User: A proline in a helix of the target, kinase-associated lipoprotein B from Brevibacillus, is touched by every CDR loop of this nanobody.

Target sequence: MSERSLQLGDIVTVRHRTGEYISEIIELTPSKALVKTLAVLTHPTQGDLHNLYETNVPLFHQRKAMAFLEKVYVPTAVLQPYSGEGVPSYPDSLQQALQKLEEQLRERGDEYANLALHQLTQLREEYFS

Starting nanobody: QLQLVESGGGLVQAGGSMRLSCAASGTDFLEFVGWHRQAPGKQRELVARILGSSTKYDDSVKGRFTISRDNTKNTVYLQMNSLKVEDTAVYYCAAPDPESPYFKESAFKYWGQGTQVTVSS

Computed backbone of the complex, before any changes:
Amino acid sequence: MSERSLQLGDIVTVRHRTGEYISEIIELTPSKALVKTLAVLTHPTQGDLHNLYETNVPLFHQRKAMAFLEKVYVPTAVLQPYSGEGVPSYPDSLQQALQKLEEQLRERGDEYANLALHQLTQLREEYFS
Amino acid sequence: QLQLVESGGGLVQAGGSMRLSCAASGTDFLEFVGWHRQAPGKQRELVARILGSSTKYDDSVKGRFTISRDNTKNTVYLQMNSLKVEDTAVYYCAAPDPESPYFKESAFKYWGQGTQVTVSS
């Protein structure tokens, strides 16, 4: 288990705006890293970031997963080495992450879940149709 | 630049089989590929596509055609069984820009030159 230091080209997991991704480090400083998205582990939650799971908000936000190869700066502290046996393909990972979130929402079954599922239906068409 | 080259077409009797190949160069990551065909006087239509591990087929070829990928050769195949005269067409493979975030037909940007498949009765 490599817990010592991260370096350029390392494959990491990163949480970003309620989503979780497998990414490659392409720039690295002590405080910030630029990472490039390779796969989706957890699809972002739907709705407002400040009012998670609430429907009574001015705008119920549709929230896309980060796209394949999309780059974002994150704090270096949130990076963790990826320990899996390979990086899944981005489209397979996205499909699986969507399915997982959809199943969680169906089990929740409340008004929030219905609004969130509606957003995911639209996103699925945006990603794949 | 991504380049796609089809091969494997030719003349075959109805009921026969044929395998088409789509070899890609200019990228190591060919996650989304569609096989299309264009019969004389008709519009080009998607026949089968592979997206990661997922496959989809036009109803007219389900159960007869199989799309697959060999990542070690960066090649996508279309196995065509139980061929019918109406399968006669020029077959094209297509893929989007390798960095495209979209996995739908409208994203297909790079096309091969096509390979003729002729099914005789």

How is the interface arranged around it?

Reply: Every structure and outcome discussed here is computed rather than measured. Numbering runs sequentially along each chain, without an antibody scheme.

The proline is target Pro91, and against it lie binder Glu31 from CDR1, Leu51 from CDR2 and Phe103 from CDR3. Phe103 also touches target Tyr90 and Phe128 and shares a backbone hydrogen bond with Tyr127. Nearby, binder Ser53 hydrogen-bonds to target Asp92, while binder Glu99 and Pro101 meet target Leu69 and Ala67, respectively.

User: What does Ser53→Arg + Tyr102→Arg in the binder do?

Reply: This variant ranks worse than the start, which remains the running best. Originally, Ser53 bonds to target Asp92 through both backbone and side chain, and Tyr102 in CDR3 only grazes target Glu126 and Tyr127. Arginines might seem suited to these acidic neighbors, but the variant has no reliable predicted placement, and neither substitution can be blamed alone.

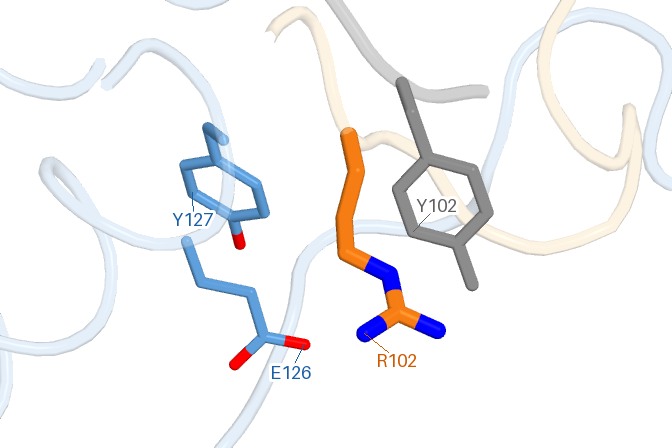
Tyr102→Arg is shown with the old side chain in gray, the new one in orange, and target Glu126 and Tyr127 in blue. The close-ups each come from a single predicted structure, whose polar contacts are dashed; some don't hold up in repeat predictions, and the text doesn't count them.

User: And Ser53→Phe by itself?

Reply: Computed binding goes down compared with the start. The prediction cannot place this variant with confidence, so its contacts are unknown. Phenylalanine lacks the hydroxyl that serine offers target Asp92, and a bulky nonpolar ring is plausibly a poor neighbor for that carboxylate.

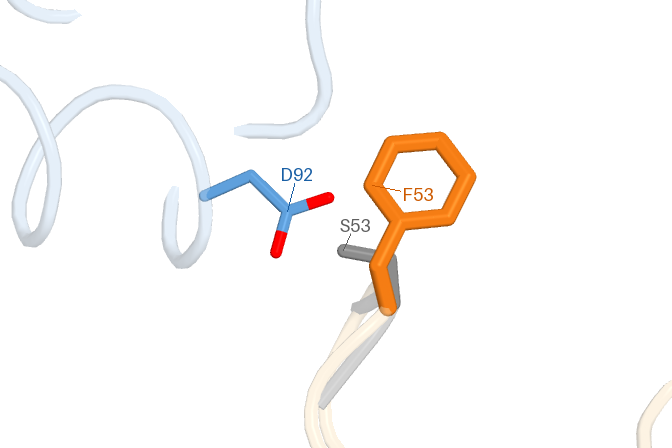
Ser53→Phe is shown near target Asp92, with the variant laid onto the earlier design's pose.

User: How does Pro101→Val in CDR3 fare?

Reply: It ranks far better and becomes the running best. Proline touches only target Ala67, whereas valine also reaches Tyr90 and Tyr127. The neighboring binder residue, Ser100, gains a backbone-to-backbone hydrogen bond with target Phe68. Removing the proline ring probably frees the loop to make that bond, while the branched nonpolar side chain fits against the aromatic rings.

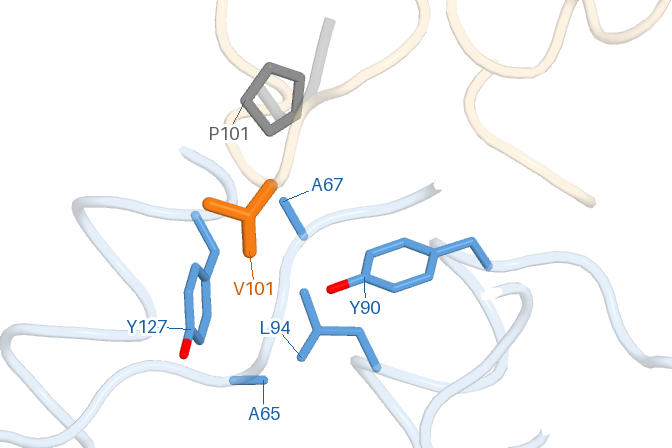
Pro101→Val is shown among target Ala65, Ala67, Tyr90, Leu94 and Tyr127.

User: With Val101 in place, what about Phe29→Tyr + Leu51→Ala?

Reply: The calculation strongly favors the pair, and both are carried forward. In CDR1, Tyr29 lies against target Phe68 and Leu69 just as phenylalanine does. Ala51 keeps leucine's contact with target Pro91 but gives up Phe128, which binder Lys104 now touches. A smaller residue at 51 may leave CDR3 more room to settle, though the effects of the two substitutions cannot be separated.

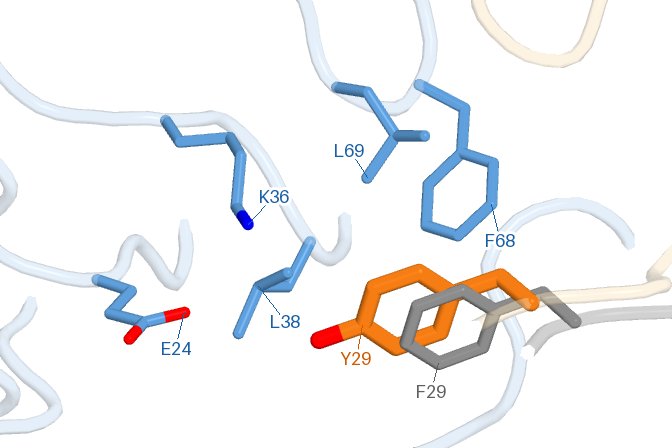
Phe29→Tyr is shown with target Glu24, Lys36, Leu38, Phe68 and Leu69.

User: What happens with Ser100→Lys?

Reply: It ranks far worse than the running best. Lysine touches target Ala67 and forms a salt bridge with Glu70, but the backbone bond to target Phe68 passes from binder position 100 to Val101. Val101 loses target Ala67 and Tyr90, and binder Glu99 loses target Leu69. The loop appears to slip along the target, which probably costs more than the salt bridge returns.

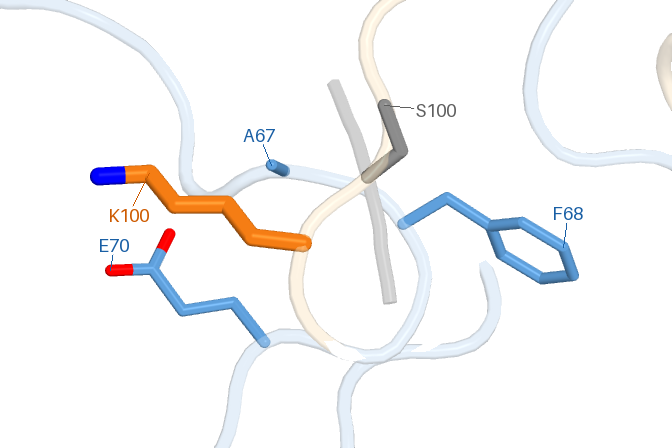
Ser100→Lys is shown beside target Ala67, Phe68 and Glu70, with the old binder laid onto the new pose.

User: How about Ser53→Arg + Glu99→Asp?

Reply: Computed binding drops sharply. Arg53 keeps the backbone bond to target Asp92 and replaces serine's side-chain hydrogen bond with a salt bridge. Asp99 still touches target Leu69 but no longer reaches Glu70, whose like charge sits close to the original glutamate. Both changes look electrostatically helpful, yet binder Ser100 loses its backbone bond to target Phe68. That loss may matter more, whichever substitution causes it.

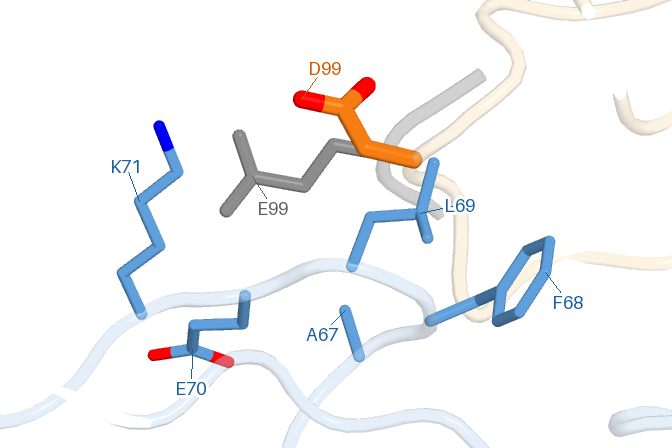
Glu99→Asp is shown along the target stretch from Ala67 to Lys71.

User: What does the calculation make of Ala51→Tyr + Lys104→Asn?

Reply: It disfavors this variant. Tyr51 keeps target Pro91 and adds Phe128. In CDR3, Asn104 retains lysine's hydrogen bond to the backbone of target Glu126 and its contact with Ser129, but stops packing against Glu126 and Phe128. Binder Phe103 also loses target Leu94. Crowding by the tyrosine or the shorter reach of asparagine could each be responsible.

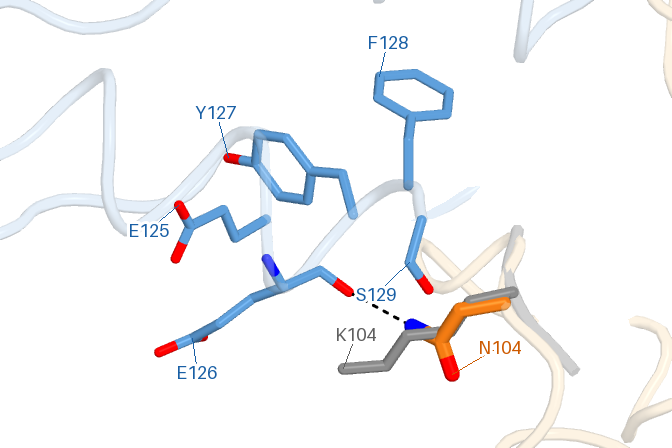
Lys104→Asn is shown with the target residues from Glu125 to Ser129.

User: And Glu99→Leu alone?

Reply: It is predicted to impair binding greatly. Leucine stays against target Leu69 but loses Glu70. Removing a negative charge from beside another might be expected to help, so the result suggests that glutamate's reach or polarity is worth more here than relief from repulsion.

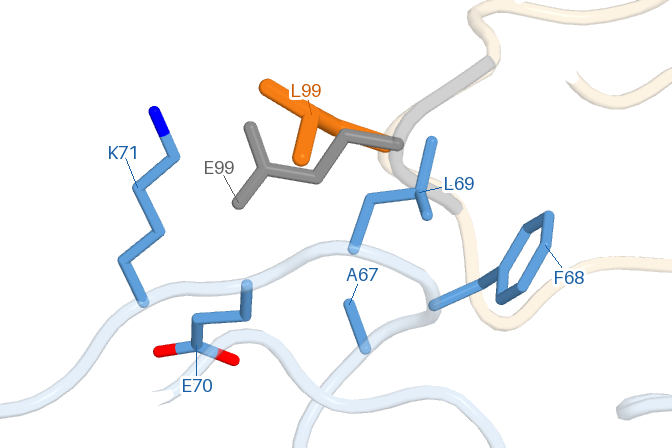
Glu99→Leu is shown beside target Ala67, Phe68, Leu69, Glu70 and Lys71.

User: What comes of Ser53→Gly + Pro98→Val?

Reply: The pair ranks far below the running best. No dependable binding arrangement emerges, so new contacts cannot be described. Glycine removes the hydroxyl that bonds to target Asp92, and valine replaces a CDR3 proline that only brushes target Phe68 and Leu69. Either could loosen its loop, but that is an inference from chemistry.

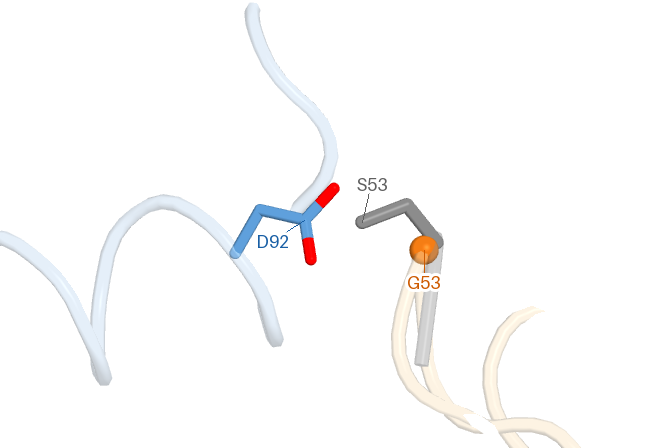
Ser53→Gly is shown next to target Asp92.

User: What if only that proline changes, as Pro98→Leu?

Reply: Computed binding falls a long way. Leucine, like proline, makes only glancing contact with target Phe68 and Leu69, so the contacts do not explain the result. Proline restricts backbone rotation, and at this position it may hold CDR3 in a useful shape.

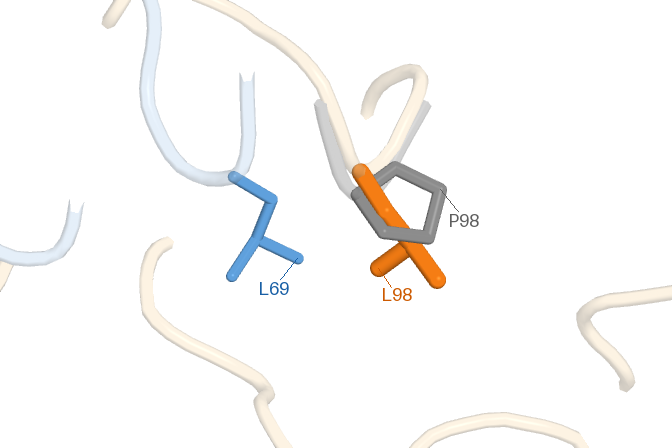
Pro98→Leu is shown near target Leu69.

User: How does Val101→Pro compare with the running best?

Reply: This reversal is strongly disfavored. Proline keeps target Ala67 but loses Tyr90 and Tyr127, and the backbone bond between binder Ser100 and target Phe68 disappears. These are the same contacts that valine brings, which supports its role even with Tyr29 and Ala51 present.

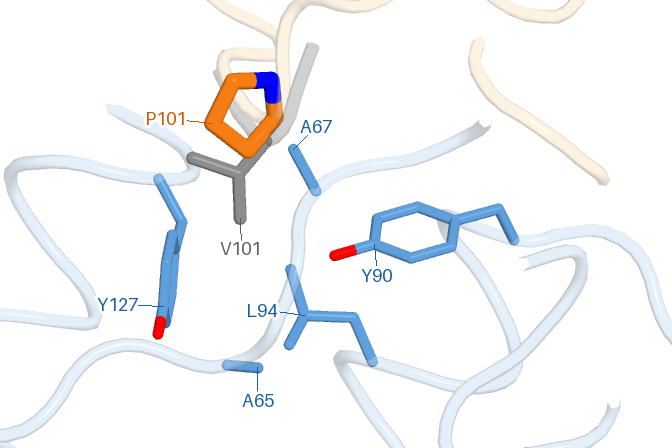
Val101→Pro is shown among target Ala65, Ala67, Tyr90, Leu94 and Tyr127.

User: What about Glu31→Asp + Ser100→Glu?

Reply: The variant ranks far worse. In the running best, Glu31 spans target Phe68, Ser89 and Pro91, and Ser100 bonds to the Phe68 backbone. With the substitutions, the nanobody's position is too uncertain to interpret. Aspartate may be too short for that span, or a long charged residue at 100 may disturb the loop, as lysine appears to.

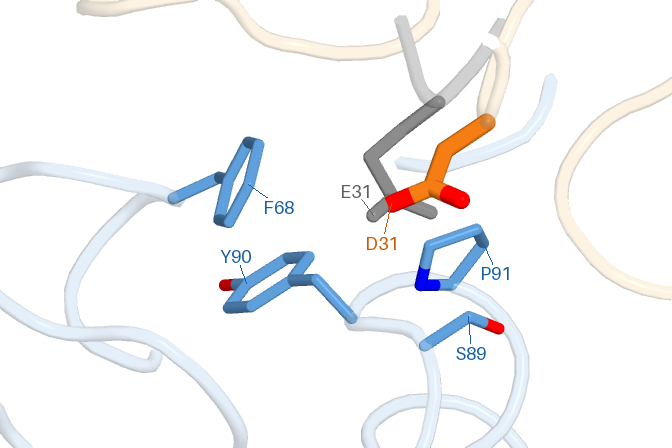
Glu31→Asp is shown with target Phe68, Ser89, Tyr90 and Pro91.

User: And Tyr29→Thr + Ser100→Thr?

Reply: Computed binding goes up, making this the running best. Thr29 keeps target Phe68 but lets go of Leu69, and Thr100 preserves the backbone bond to Phe68. The contacts offer no clear reason for the gain. Threonine's branched side chain might steady CDR3, but neither substitution can take the credit alone.

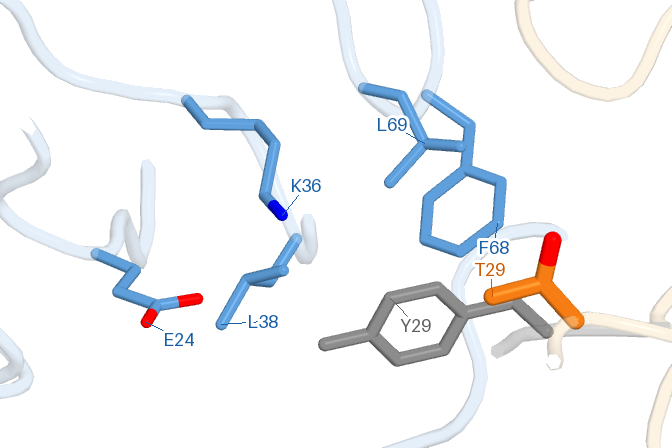
Tyr29→Thr is shown with target Glu24, Lys36, Leu38, Phe68 and Leu69.

User: With both threonines kept, what does Glu99→Gly do?

Reply: The calculation disfavors it heavily. Glutamate rests against target Leu69 and Glu70, whereas glycine merely skims Ala67 and Phe68. Losing the side chain removes that packing and probably makes the loop more flexible as well.

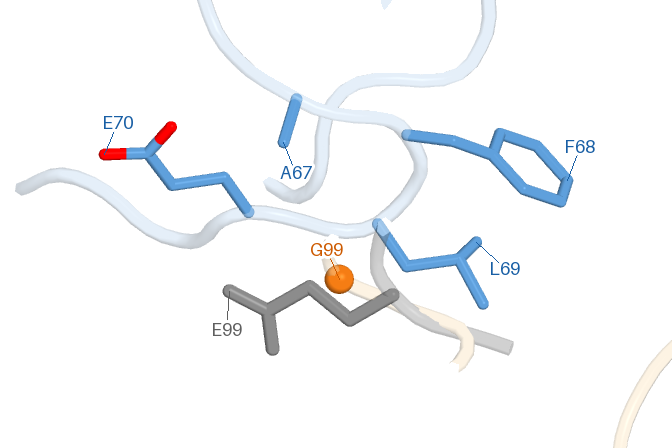
Glu99→Gly is shown along target Ala67, Phe68, Leu69 and Glu70.

User: How does Thr100→Ile + Phe103→Met turn out?

Reply: It ranks much worse than the running best. The modelled complex is too uncertain to supply new contacts. Before the change, Thr100 bonds to the backbone of target Phe68, and Phe103 nestles among target Tyr90, Pro91, Leu94 and Phe128. Flexible methionine may fill that hydrophobic patch less well than a flat ring, though isoleucine at 100 could also contribute.

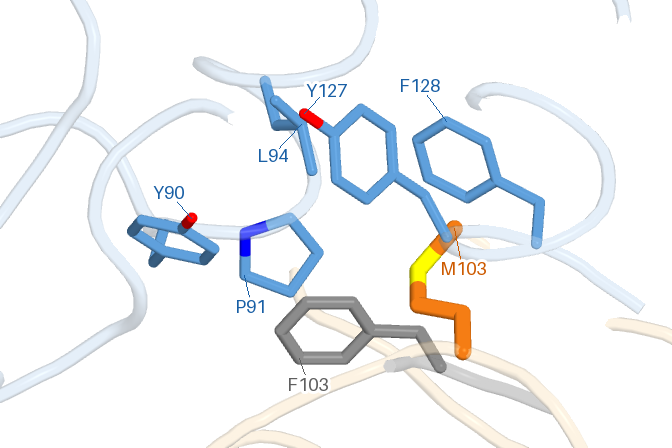
Phe103→Met is shown among target Tyr90, Pro91, Leu94, Tyr127 and Phe128.

User: What is the effect of Glu99→Ala + Tyr102→Ile?

Reply: Together they are predicted to impair binding. Ala99 gives up the packing against target Leu69 and Glu70, leaving only faint contact with Phe68 and Leu69. In the running best, Tyr102 hydrogen-bonds to target Lys64 and leans on Glu126, while isoleucine has no hydroxyl and hardly reaches Glu126 or Tyr127. Binder Lys104 also shifts its hydrogen bond from the backbone of target Glu126 to that of Glu125. The losses at either substituted position could account for the decline.

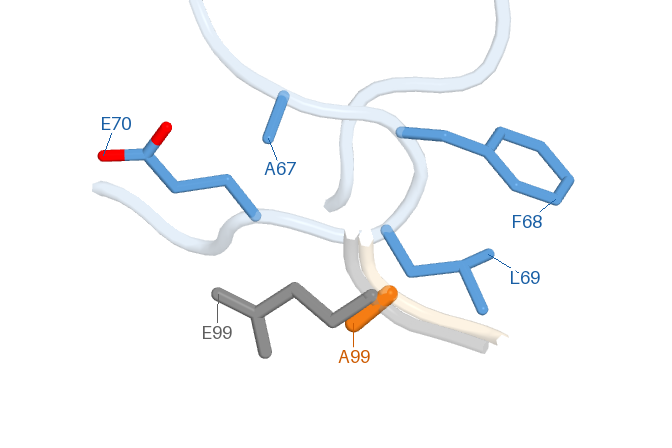
Glu99→Ala is shown beside target Ala67, Phe68, Leu69 and Glu70.

User: And Gly52→Tyr in CDR2?

Reply: Computed binding goes down steeply. Gly52 lies just within reach of target Ser89, Pro91 and Asp92, and the tyrosine variant cannot be positioned reliably. There may be no room for a large ring so close to the helix, or the loop may need a backbone shape that glycine adopts more easily.

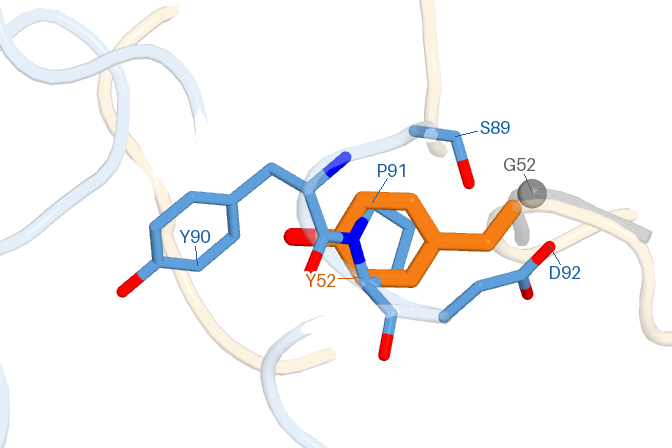
Gly52→Tyr is shown near target Ser89, Tyr90, Pro91 and Asp92, with the variant laid onto the earlier design's pose.

User: Which design ranks best overall?

Reply: The one carrying Phe29→Thr + Leu51→Ala + Ser100→Thr + Pro101→Val. It ranks far better than the start, and its interface is predicted with confidence.

Final sequence: QLQLVESGGGLVQAGGSMRLSCAASGTDTLEFVGWHRQAPGKQRELVARIAGSSTKYDDSVKGRFTISRDNTKNTVYLQMNSLKVEDTAVYYCAAPDPETVYFKESAFKYWGQGTQVTVSS

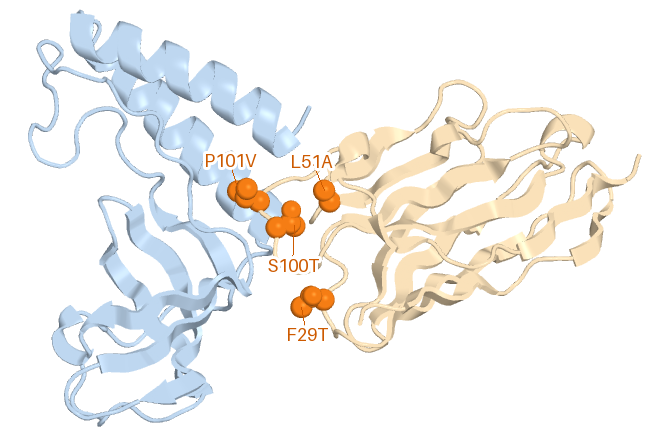
The whole final complex is shown with the target in pale blue, the binder in pale orange, and the side chains that differ from the start as orange spheres.

User: So what does this target want from a binder?

Reply: The predictions favor a CDR3 that combines nonpolar packing with backbone hydrogen bonds. The clearest case is valine at binder position 101, against target Ala67, Tyr90 and Tyr127. Beside it, a small polar residue at 100, serine or threonine, bonds to the backbone of target Phe68. Aromatic Phe103 covers the patch around target Pro91 and bonds to the Tyr127 backbone, though no variant isolates its contribution. Glutamate is preferred at binder position 99, despite target Glu70 nearby, and proline at 98. Binder Tyr102 and Lys104 add hydrogen bonds to target Lys64 and Glu126, respectively.

In CDR2, the calculation favors small residues facing target Pro91 and Asp92: Ala51, Gly52 and hydroxyl-bearing Ser53. In CDR1, Thr29 and Glu31 lie against target Phe68. The evidence for positions 29, 31 and 51 comes only from paired substitutions.

The predictions argue against proline at 101, bulky rings at 52 or 53, long charged side chains at 100, and replacing Pro98 or Glu99. They also give no reason to trade the backbone bond between binder position 100 and target Phe68 for a new salt bridge.